The target is bacterial holo-[acyl-carrier-protein] synthase: MIIGIGVDVCDISRWEAAVQRHPGMVRKMLTHTEAVMPARSQAARFAAKEALYKALGGGEGLSWQDCEVVTDGEAVRFELRGSLARRAEELGVRRVHLSLTHDAGVAVAMVVCEG

The starting binder is a nanobody, numbered sequentially along its chain: QVQLQESGGGLVQAGGSLRLSCAASGRTFGIDVMGWFRQAPGKEREFVAAISWRGGMTNYADSVKGRFTISRDNAKNTVYLQMNSLKPEDTAVYYCAADSIYSEDDSDFYWGQGTQVTVSS

Folding the sequences together gives this model.
């Protein structure tokens, strides 16, 4: 059963500009591992986290640091912990599907939470 | 442009609480993240907390995690910082900040004027 769906889009050039600002805030949305990646990969991960939030139905008390987009061979997936793992459990989510792409200067993420 | 106005600072005893508010006005639809920084005398301005505009996901500096809570009221374009269990080390000027990824304007990062928080022992 689909519990929620989220999609988000992030402009890669605007992401690059935002992350270079000091003292900017957008880099703090990523884990350390994510923050050292190339800009297009970072933009995709930012979009992925925003999409996950929408798929989990929103709300308060959720930390960007409680999810990380990890590569597994040629696929990507979330690792969830803390606040986000608890929210997923509360909603009866058994699987979180993630797909990322970037083309035409934008990064796109789609998330499906399945129970 | 975006204008940010802080309020709620003041003097409080250690262990006490304060709630800061930051009202955003102007072209607020371009904002993606709002948050708080603070600057103690003689120190660099440091990150305190942030909240996503489009979501509600947050991040906190380690020094305030568990004691401070950031929240947003969408209807009022206002971000709050609830500060509990205050310590003398929290004494600083607190600045609201807004950061934009999707804005087409040249000015992508905005500061408020600051509000003083003084925590006495």
């Amino acid at each position: 059963m689909i519990i929620g769906i989220g999609v988000d889009v992030c402009d890669i050039s605007r992401w690059e500009a935002a992350v270079q600002r000091h003292p900017g805030m957008v880099r703090k949305m990523l884990t350390h591992t994510e923050a050292v990646m190339p800009a297009r990969s970072q933009a995709a991960r930012f979009a992925a986290k925003e999409a996950l939030y929408k798929a989990l139905g929103g709300g308060e008390g959720l930390s960007w640091q409680d999810c990380e987009v990890v590569t597994d061979g040629e696929a990507v997936r979330f690792e969830l912990r803390g606040s986000l793992a608890r929210r997923a459990e509360e909603l009866g989510v058994r699987r979180v599907h993630l797909s990322l792409t970037h083309d035409a200067g934008v990064a796109v993420a789609m998330v499906v939470c399945e129970g | 442009q975006v204008q940010l106005q802080e309020s709620g600072g003041g003097l409080v005893q250690a262990g006490g609480s304060l709630r800061l508010s930051c009202a955003a006005s102007g072209r607020t639809f371009g904002i993606d993240v709002m948050g708080w920084f603070r600057q103690a005398p003689g120190k660099e301005r440091e990150f305190v907390a942030a909240i996503s505009w489009r979501g509600g996901m947050t991040n906190y500096a380690d020094s305030v995690k568990g004691r401070f809570t950031i929240s947003r009221d969408n209807a009022k374009n206002t971000v709050y910082l609830q500060m509990n269990s205050l310590k003398p080390e929290d004494t600083a000027v607190y600045y609201c900040a807004a950061d934009s990824i999707y804005s087409e304007d040249d000015s992508d990062f905005y500061w408020g004027q600051g509000t003083q928080v003084t925590v006495s022992s």

Every structure and binding outcome described here is computed rather than measured.

The first variant swaps I to L at position 101 in the binder's CDR3, where isoleucine rests against target V26 and F46. Is this deleterious to binding?

Result: Yes, it is predicted to be deleterious. The variant finds no reliable placement on the target, so contacts cannot explain the loss.

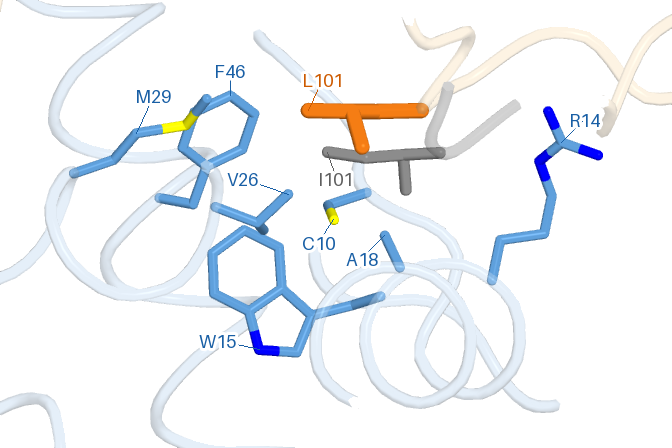
I to L at position 101 near target W15, V26 and F46, with the old side chain gray, the new one orange and target residues blue. Dashes in these pictures mark polar contacts in a single prediction; the text follows the consensus of the predictions, so the two can differ.

A variant pairs I to L at position 101 with D to L at position 99, whose aspartate forms a salt bridge with target R21. Does the pair reduce affinity?

Result: No, predicted affinity increases, and this becomes the running best. Binder L99 meets target V26, while binder L101 lies against target R14, W15 and F46. Since L101 alone hurts, the swap at 99 makes the difference here, perhaps by letting CDR3 settle onto a hydrophobic patch.

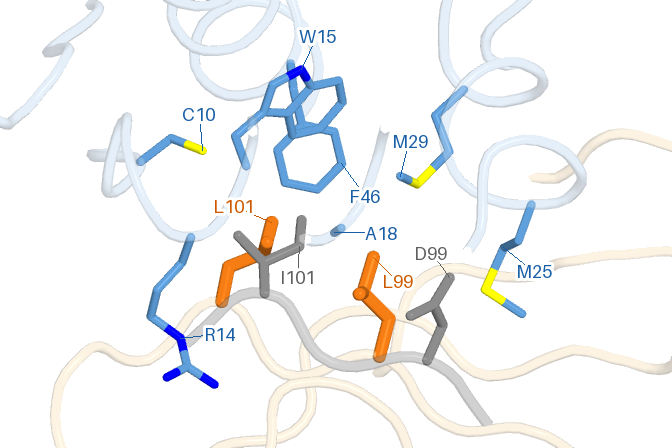
D to L at position 99 and I to L at position 101, near target R14, W15 and F46.

Next come M to L at position 57 in CDR2 and L to S at position 99. The methionine touches target K49, Y53, L62, W64 and L84, and the leucine touches target V26. Do these swaps strengthen, weaken or preserve binding?

Result: They weaken it greatly, by this prediction. No dependable complex emerges, though shortening one hydrophobic side chain and making another polar may loosen both loops.

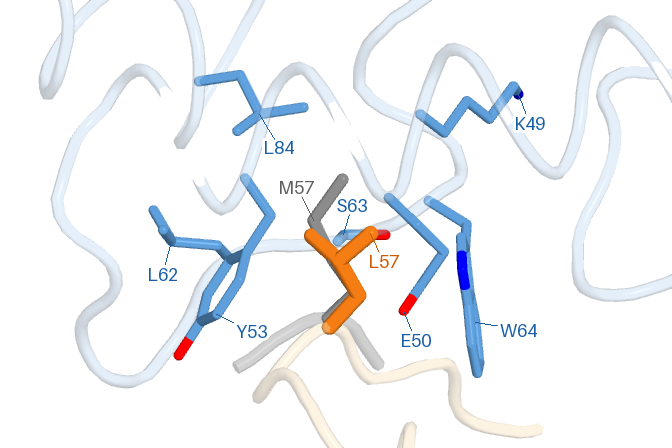
M to L at position 57, near target Y53, L62 and W64.

Binder V33 in CDR1 contacts target M25, M29, F46 and W64, while binder N59 in CDR2 touches target K28 and W64 and bonds to the former's backbone. Is binding worse or better with V to M at position 33 and N to Y at position 59?

Result: Far worse, as modelled. Methionine keeps only target M29, and tyrosine touches target K28 and Q65 without the hydrogen bond. Both lose target W64, suggesting that one or both are too bulky.

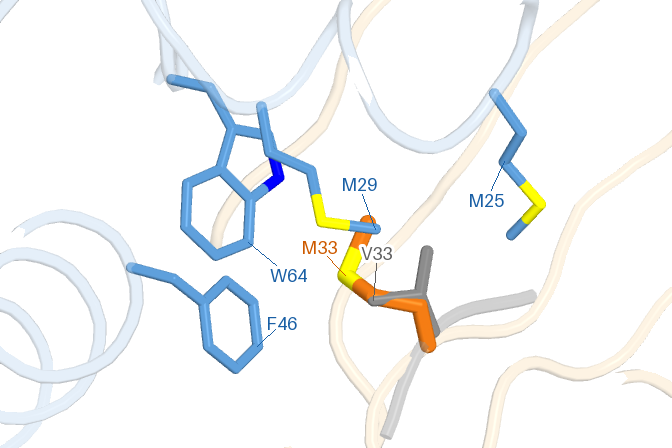
V to M at position 33, near target M25, M29, F46 and W64.

Binder G56 in CDR2 only grazes target Y53, G59 and L62. Is G to F at position 56 worth pursuing?

Result: No, it is predicted to bind worse. The ring lies on target Y53 and G59, but binder T58 loses its backbone bond to target W64 and binder L99 leaves target V26. Making room for a side chain may shift the binder.

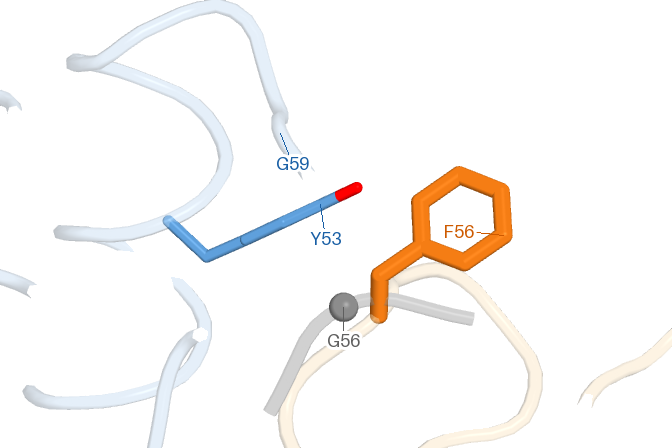
G to F at position 56, beside target Y53 and G59.

Binder T58 hydrogen-bonds with target L62, S63 and W64, mostly through its backbone, and the backbone of binder S100 bonds to target R14. Do T to Y at position 58 and S to Q at position 100 help or hurt?

Result: They hurt predicted binding. The backbone bonds survive and tyrosine reaches target G61, but binder L99 loses target V26. The local contacts offer no clear cause.

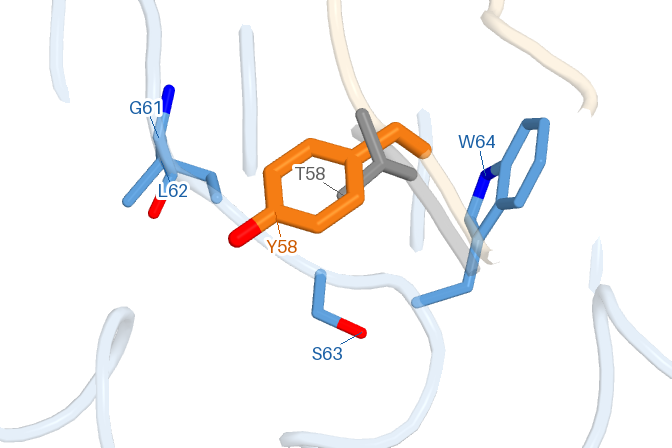
T to Y at position 58, along target G61 to W64.

Another variant swaps G to T at position 56, near target Y53, and S to K at position 100, which bonds to target R14. Is this deleterious?

Result: Yes, in the prediction. Threonine adds contacts along target G58, G59 and L62, and lysine keeps the backbone bond. The same contacts vanish as with phenylalanine at 56, hinting that this position prefers glycine, although lysine may contribute.

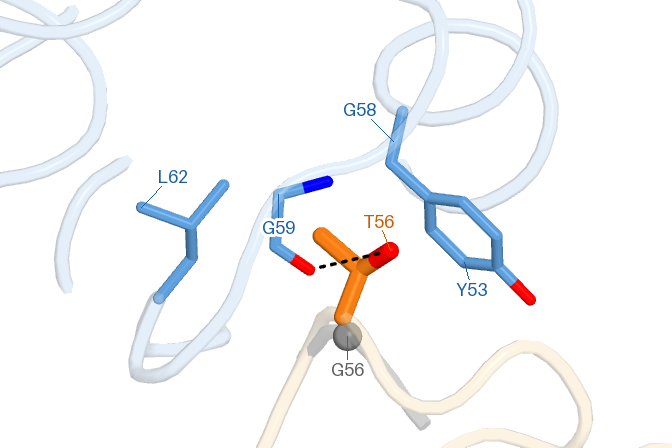
G to T at position 56, beside target Y53, G58, G59 and L62.

Binder G55 brushes target Y53, and binder S103 skims target D11 and R14. Do G to N at position 55 and S to N at position 103 reduce affinity?

Result: Yes, computed affinity falls sharply. Binder N55 bonds to target E50, G59 and E60, and binder N103 to target R14. However, binder V33, M57 and L99 each lose a hydrophobic partner, which the polar gains apparently cannot offset.

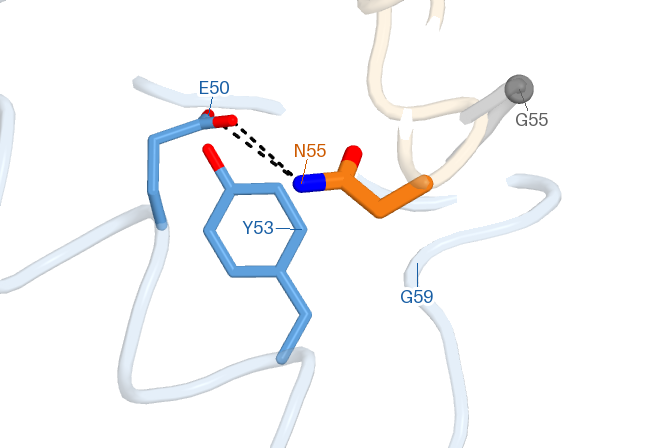
G to N at position 55, near target E50, Y53 and G59.

Consider G to D at position 55, beside target Y53, with T to I at position 58, which bonds along target L62 to W64. Is binding strengthened, weakened or preserved?

Result: Much weakened, by the computed estimate. Aspartate sits near the like-charged target E50, and isoleucine retains only the backbone bond to target L62. Repulsion and lost bonds could both matter, despite a new salt bridge from binder R72 to target E60.

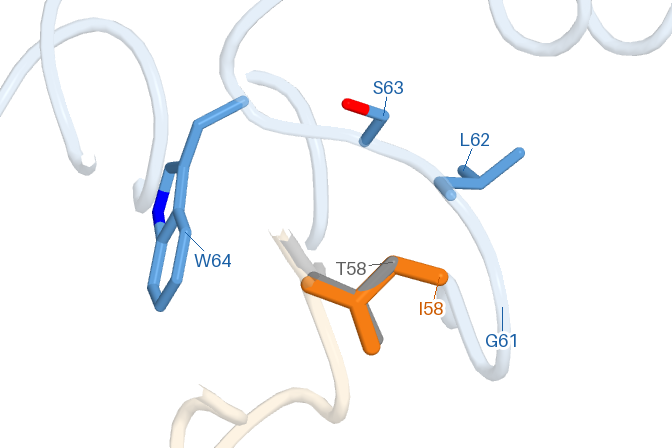
T to I at position 58, along target G61 to W64.

Binder M57 sits among target K49, Y53, L62, W64 and L84, while binder F109 in CDR3 touches target H22 and M25. Is binding worse or better with M to F at position 57 and F to E at position 109?

Result: Better, as predicted, and both swaps join the running best. Binder F57 keeps methionine's partners and adds target S63. Binder E109 forms a salt bridge with target R21 and a hydrogen bond with target H22. A fuller pocket, complementary charge or both may explain the gain.

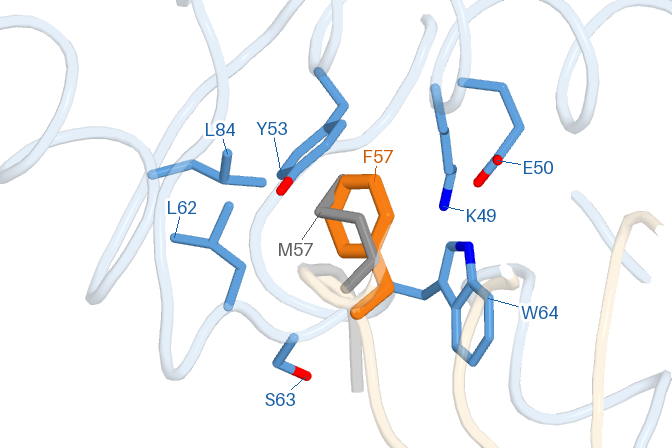
M to F at position 57, among target K49, Y53, L62, W64 and L84.

Binder S100 now bonds to target R14 through both backbone and side chain. Is S to I at position 100 worth pursuing?

Result: Not for binding, which is predicted to stay about the same, so serine remains. Isoleucine keeps the backbone bond, suggesting that the hydroxyl is dispensable.

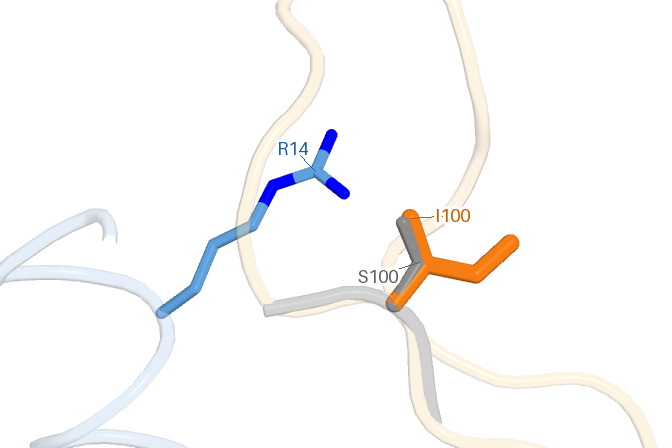
S to I at position 100, beside target R14.

In CDR2, binder I51 scarcely reaches target W64, and binder T58 pairs backbones with target L62. Do I to M at position 51 and T to N at position 58 help or hurt?

Result: Neither, as modelled, and they are not kept. Both contacts persist, probably because neither depends much on the side chain.

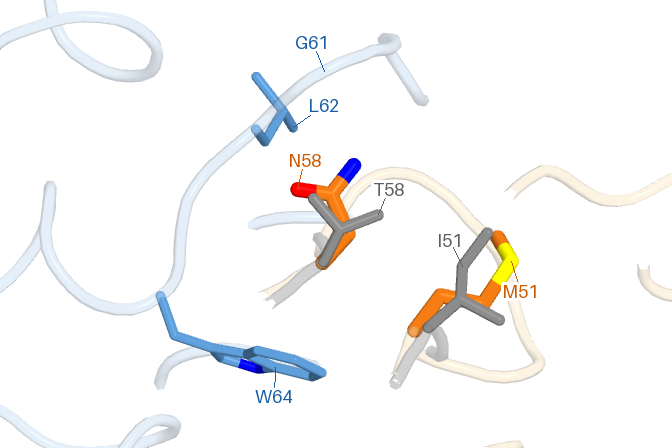
I to M at position 51 and T to N at position 58, near target G61, L62 and W64.

Binder S103 makes only glancing contact with target R14. Is S to A at position 103 deleterious?

Result: No, it is predicted to be roughly neutral, and the running best stands. Alanine merely grazes target D11 and R14, as befits a peripheral position.

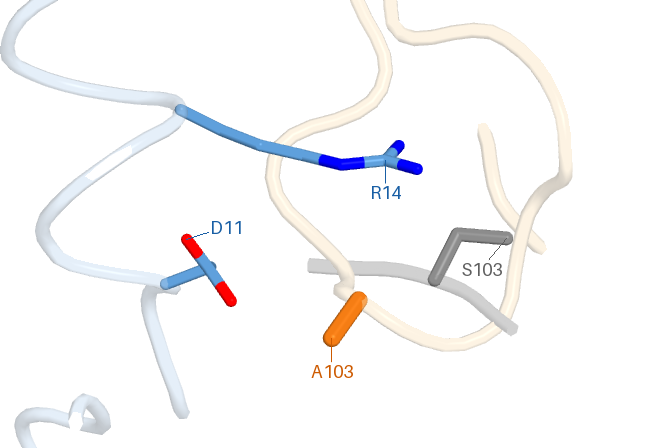
S to A at position 103 near target D11 and R14, with the old binder laid onto the new pose.

Binder N59 now bonds to the backbone of target M25 and touches target K28 and W64. Does N to D at position 59 reduce affinity?

Result: No, predicted affinity increases, and the swap enters the running best. Aspartate gives up the hydrogen bond but keeps both other contacts, while binder F47 regains target K28 and binder A50 regains target W64. Negative charge probably suits the nearby lysine, although no direct salt bridge appears between them.

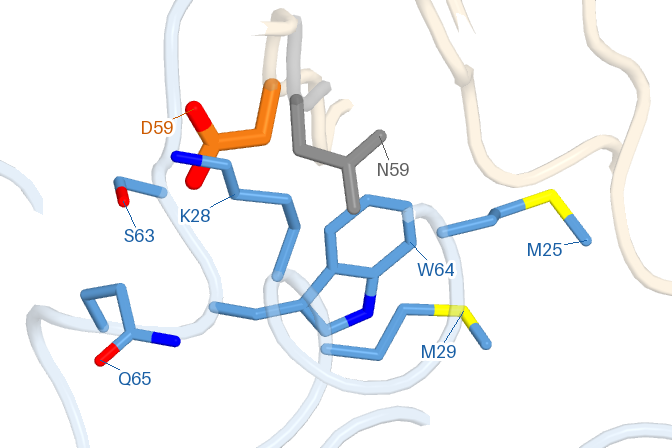
N to D at position 59, near target M25, K28 and W64.

In CDR3, binder E104 has no lasting partner, and the backbone of binder S107 bonds to target R14. Do E to S at position 104 and S to K at position 107 strengthen, weaken or preserve binding?

Result: They roughly preserve it, by this prediction, and are not carried forward. Serine stays free and lysine keeps the backbone bond, so these side chains seem to matter little.

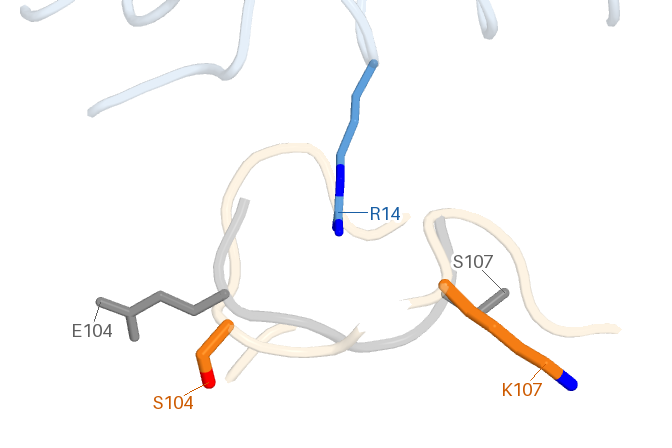
E to S at position 104 and S to K at position 107, with target R14.

Binder G55 lies near target Y53, and binder F57 fills the pocket beside it, now reaching target C67 too. Is binding worse or better with G to L at position 55 and F to M at position 57?

Result: Much worse, as computed. Leucine contacts target E50, Y53 and K54, but methionine misses target S63 and C67, and binder G56 loses its backbone bond to target L62. A distorted turn or an emptier pocket could be responsible.

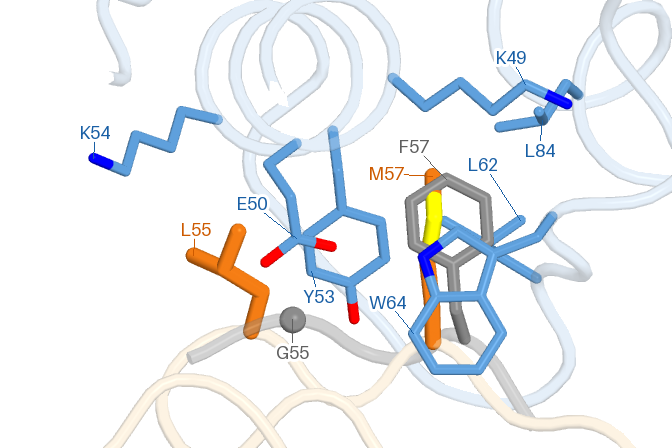
G to L at position 55 and F to M at position 57, near target E50, Y53, L62 and W64.

Take S to K at position 107 alone, where serine's backbone bonds to target R14. Is this variant worth pursuing?

Result: Not for predicted binding, which is about level, so it is set aside. Lysine only brushes target R14 this time, while binder S103 gains a backbone bond to it, suggesting that the loop can hold this arginine in several ways.

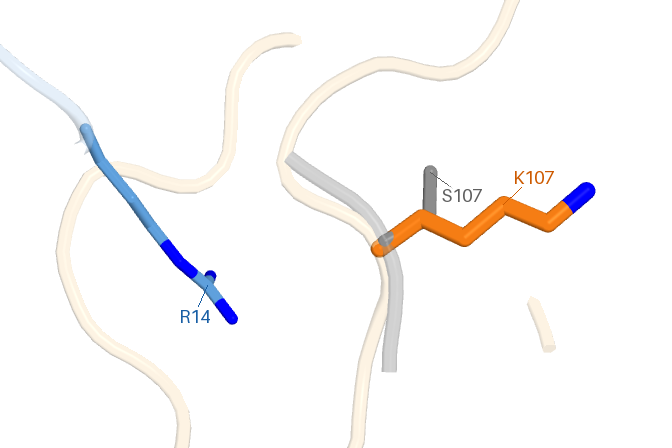
S to K at position 107, beside target R14.

Binder E104 has no steady contact with the target. Does E to S at position 104 alone help or hurt?

Result: Neither, in the prediction, and glutamate stays. Serine hardly reaches target R14, consistent with a position outside the core interface.

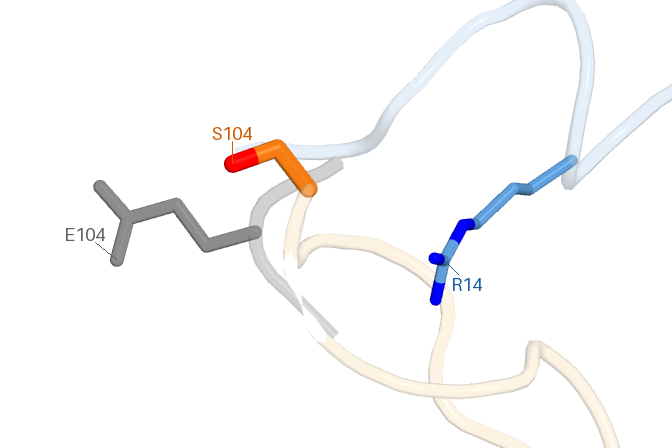
E to S at position 104, with target R14.

Binder G56 now bonds through its backbone to target Y53 and L62. Is G to R at position 56 deleterious?

Result: Yes, it is predicted to be strongly deleterious. Arginine lies on target Y53 and forms a salt bridge with target E60, but both backbone bonds disappear and binder F47 leaves target K28. Glycine probably allows a close fit that side chains disturb.

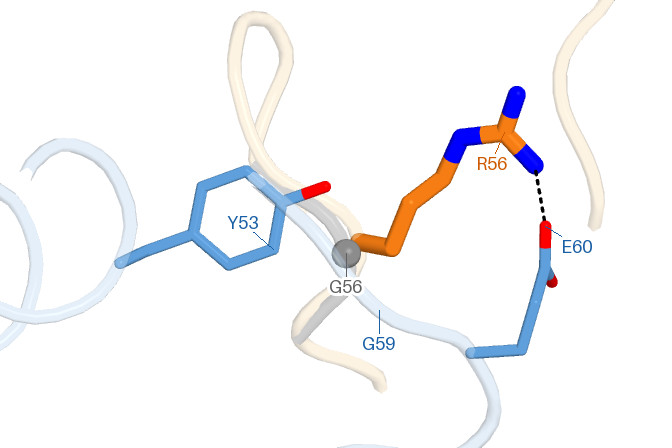
G to R at position 56, near target Y53, G59 and E60.

The best design overall carries F57, D59, L99, L101 and E109, and is predicted to bind far better than the start, with a confidently modelled interface: QVQLQESGGGLVQAGGSLRLSCAASGRTFGIDVMGWFRQAPGKEREFVAAISWRGGFTDYADSVKGRFTISRDNAKNTVYLQMNSLKPEDTAVYYCAALSLYSEDDSDEYWGQGTQVTVSS

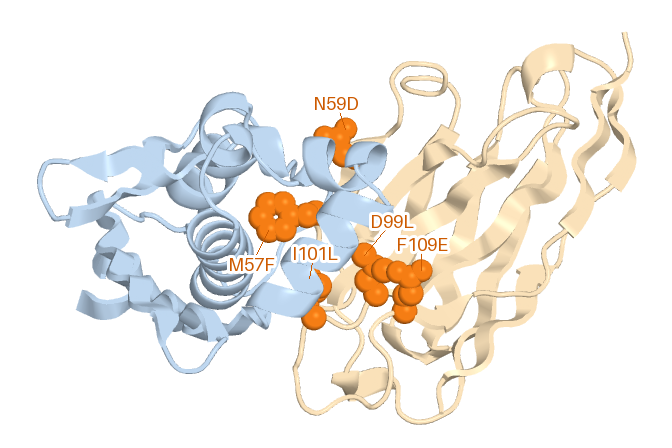
The final complex, with the target pale blue, the binder pale orange and side chains that differ from the start as orange spheres.

The predictions favor a binder with hydrophobic anchors in both CDR2 and CDR3. Binder F57 fills the pocket lined by target Y53, L62, W64, C67 and L84. Leucines at binder 99 and 101 cover target M25, W15 and F46, with leucine at 101 favored only alongside leucine at 99. Binder V33, F37, F47 and A50 extend this nonpolar surface.

Acidic side chains are favored beside the target's basic residues: binder D59 and D62 at target K28, and binder D108 and E109 at target R21, although the benefit of E109 is not separated from that of F57. Binder 58, 100 and 107 work mainly through their backbones and tolerate some swaps, as do the peripheral 103 and 104.

The predictions also favor keeping glycine at binder 56, and probably at 55, which is changed only alongside other swaps. Paired swaps likewise suggest avoiding extra bulk at binder 33, 58 and 59, a small polar residue at 99, and negative charge near target E50. New contacts tend not to pay when they cost existing packing or backbone bonds.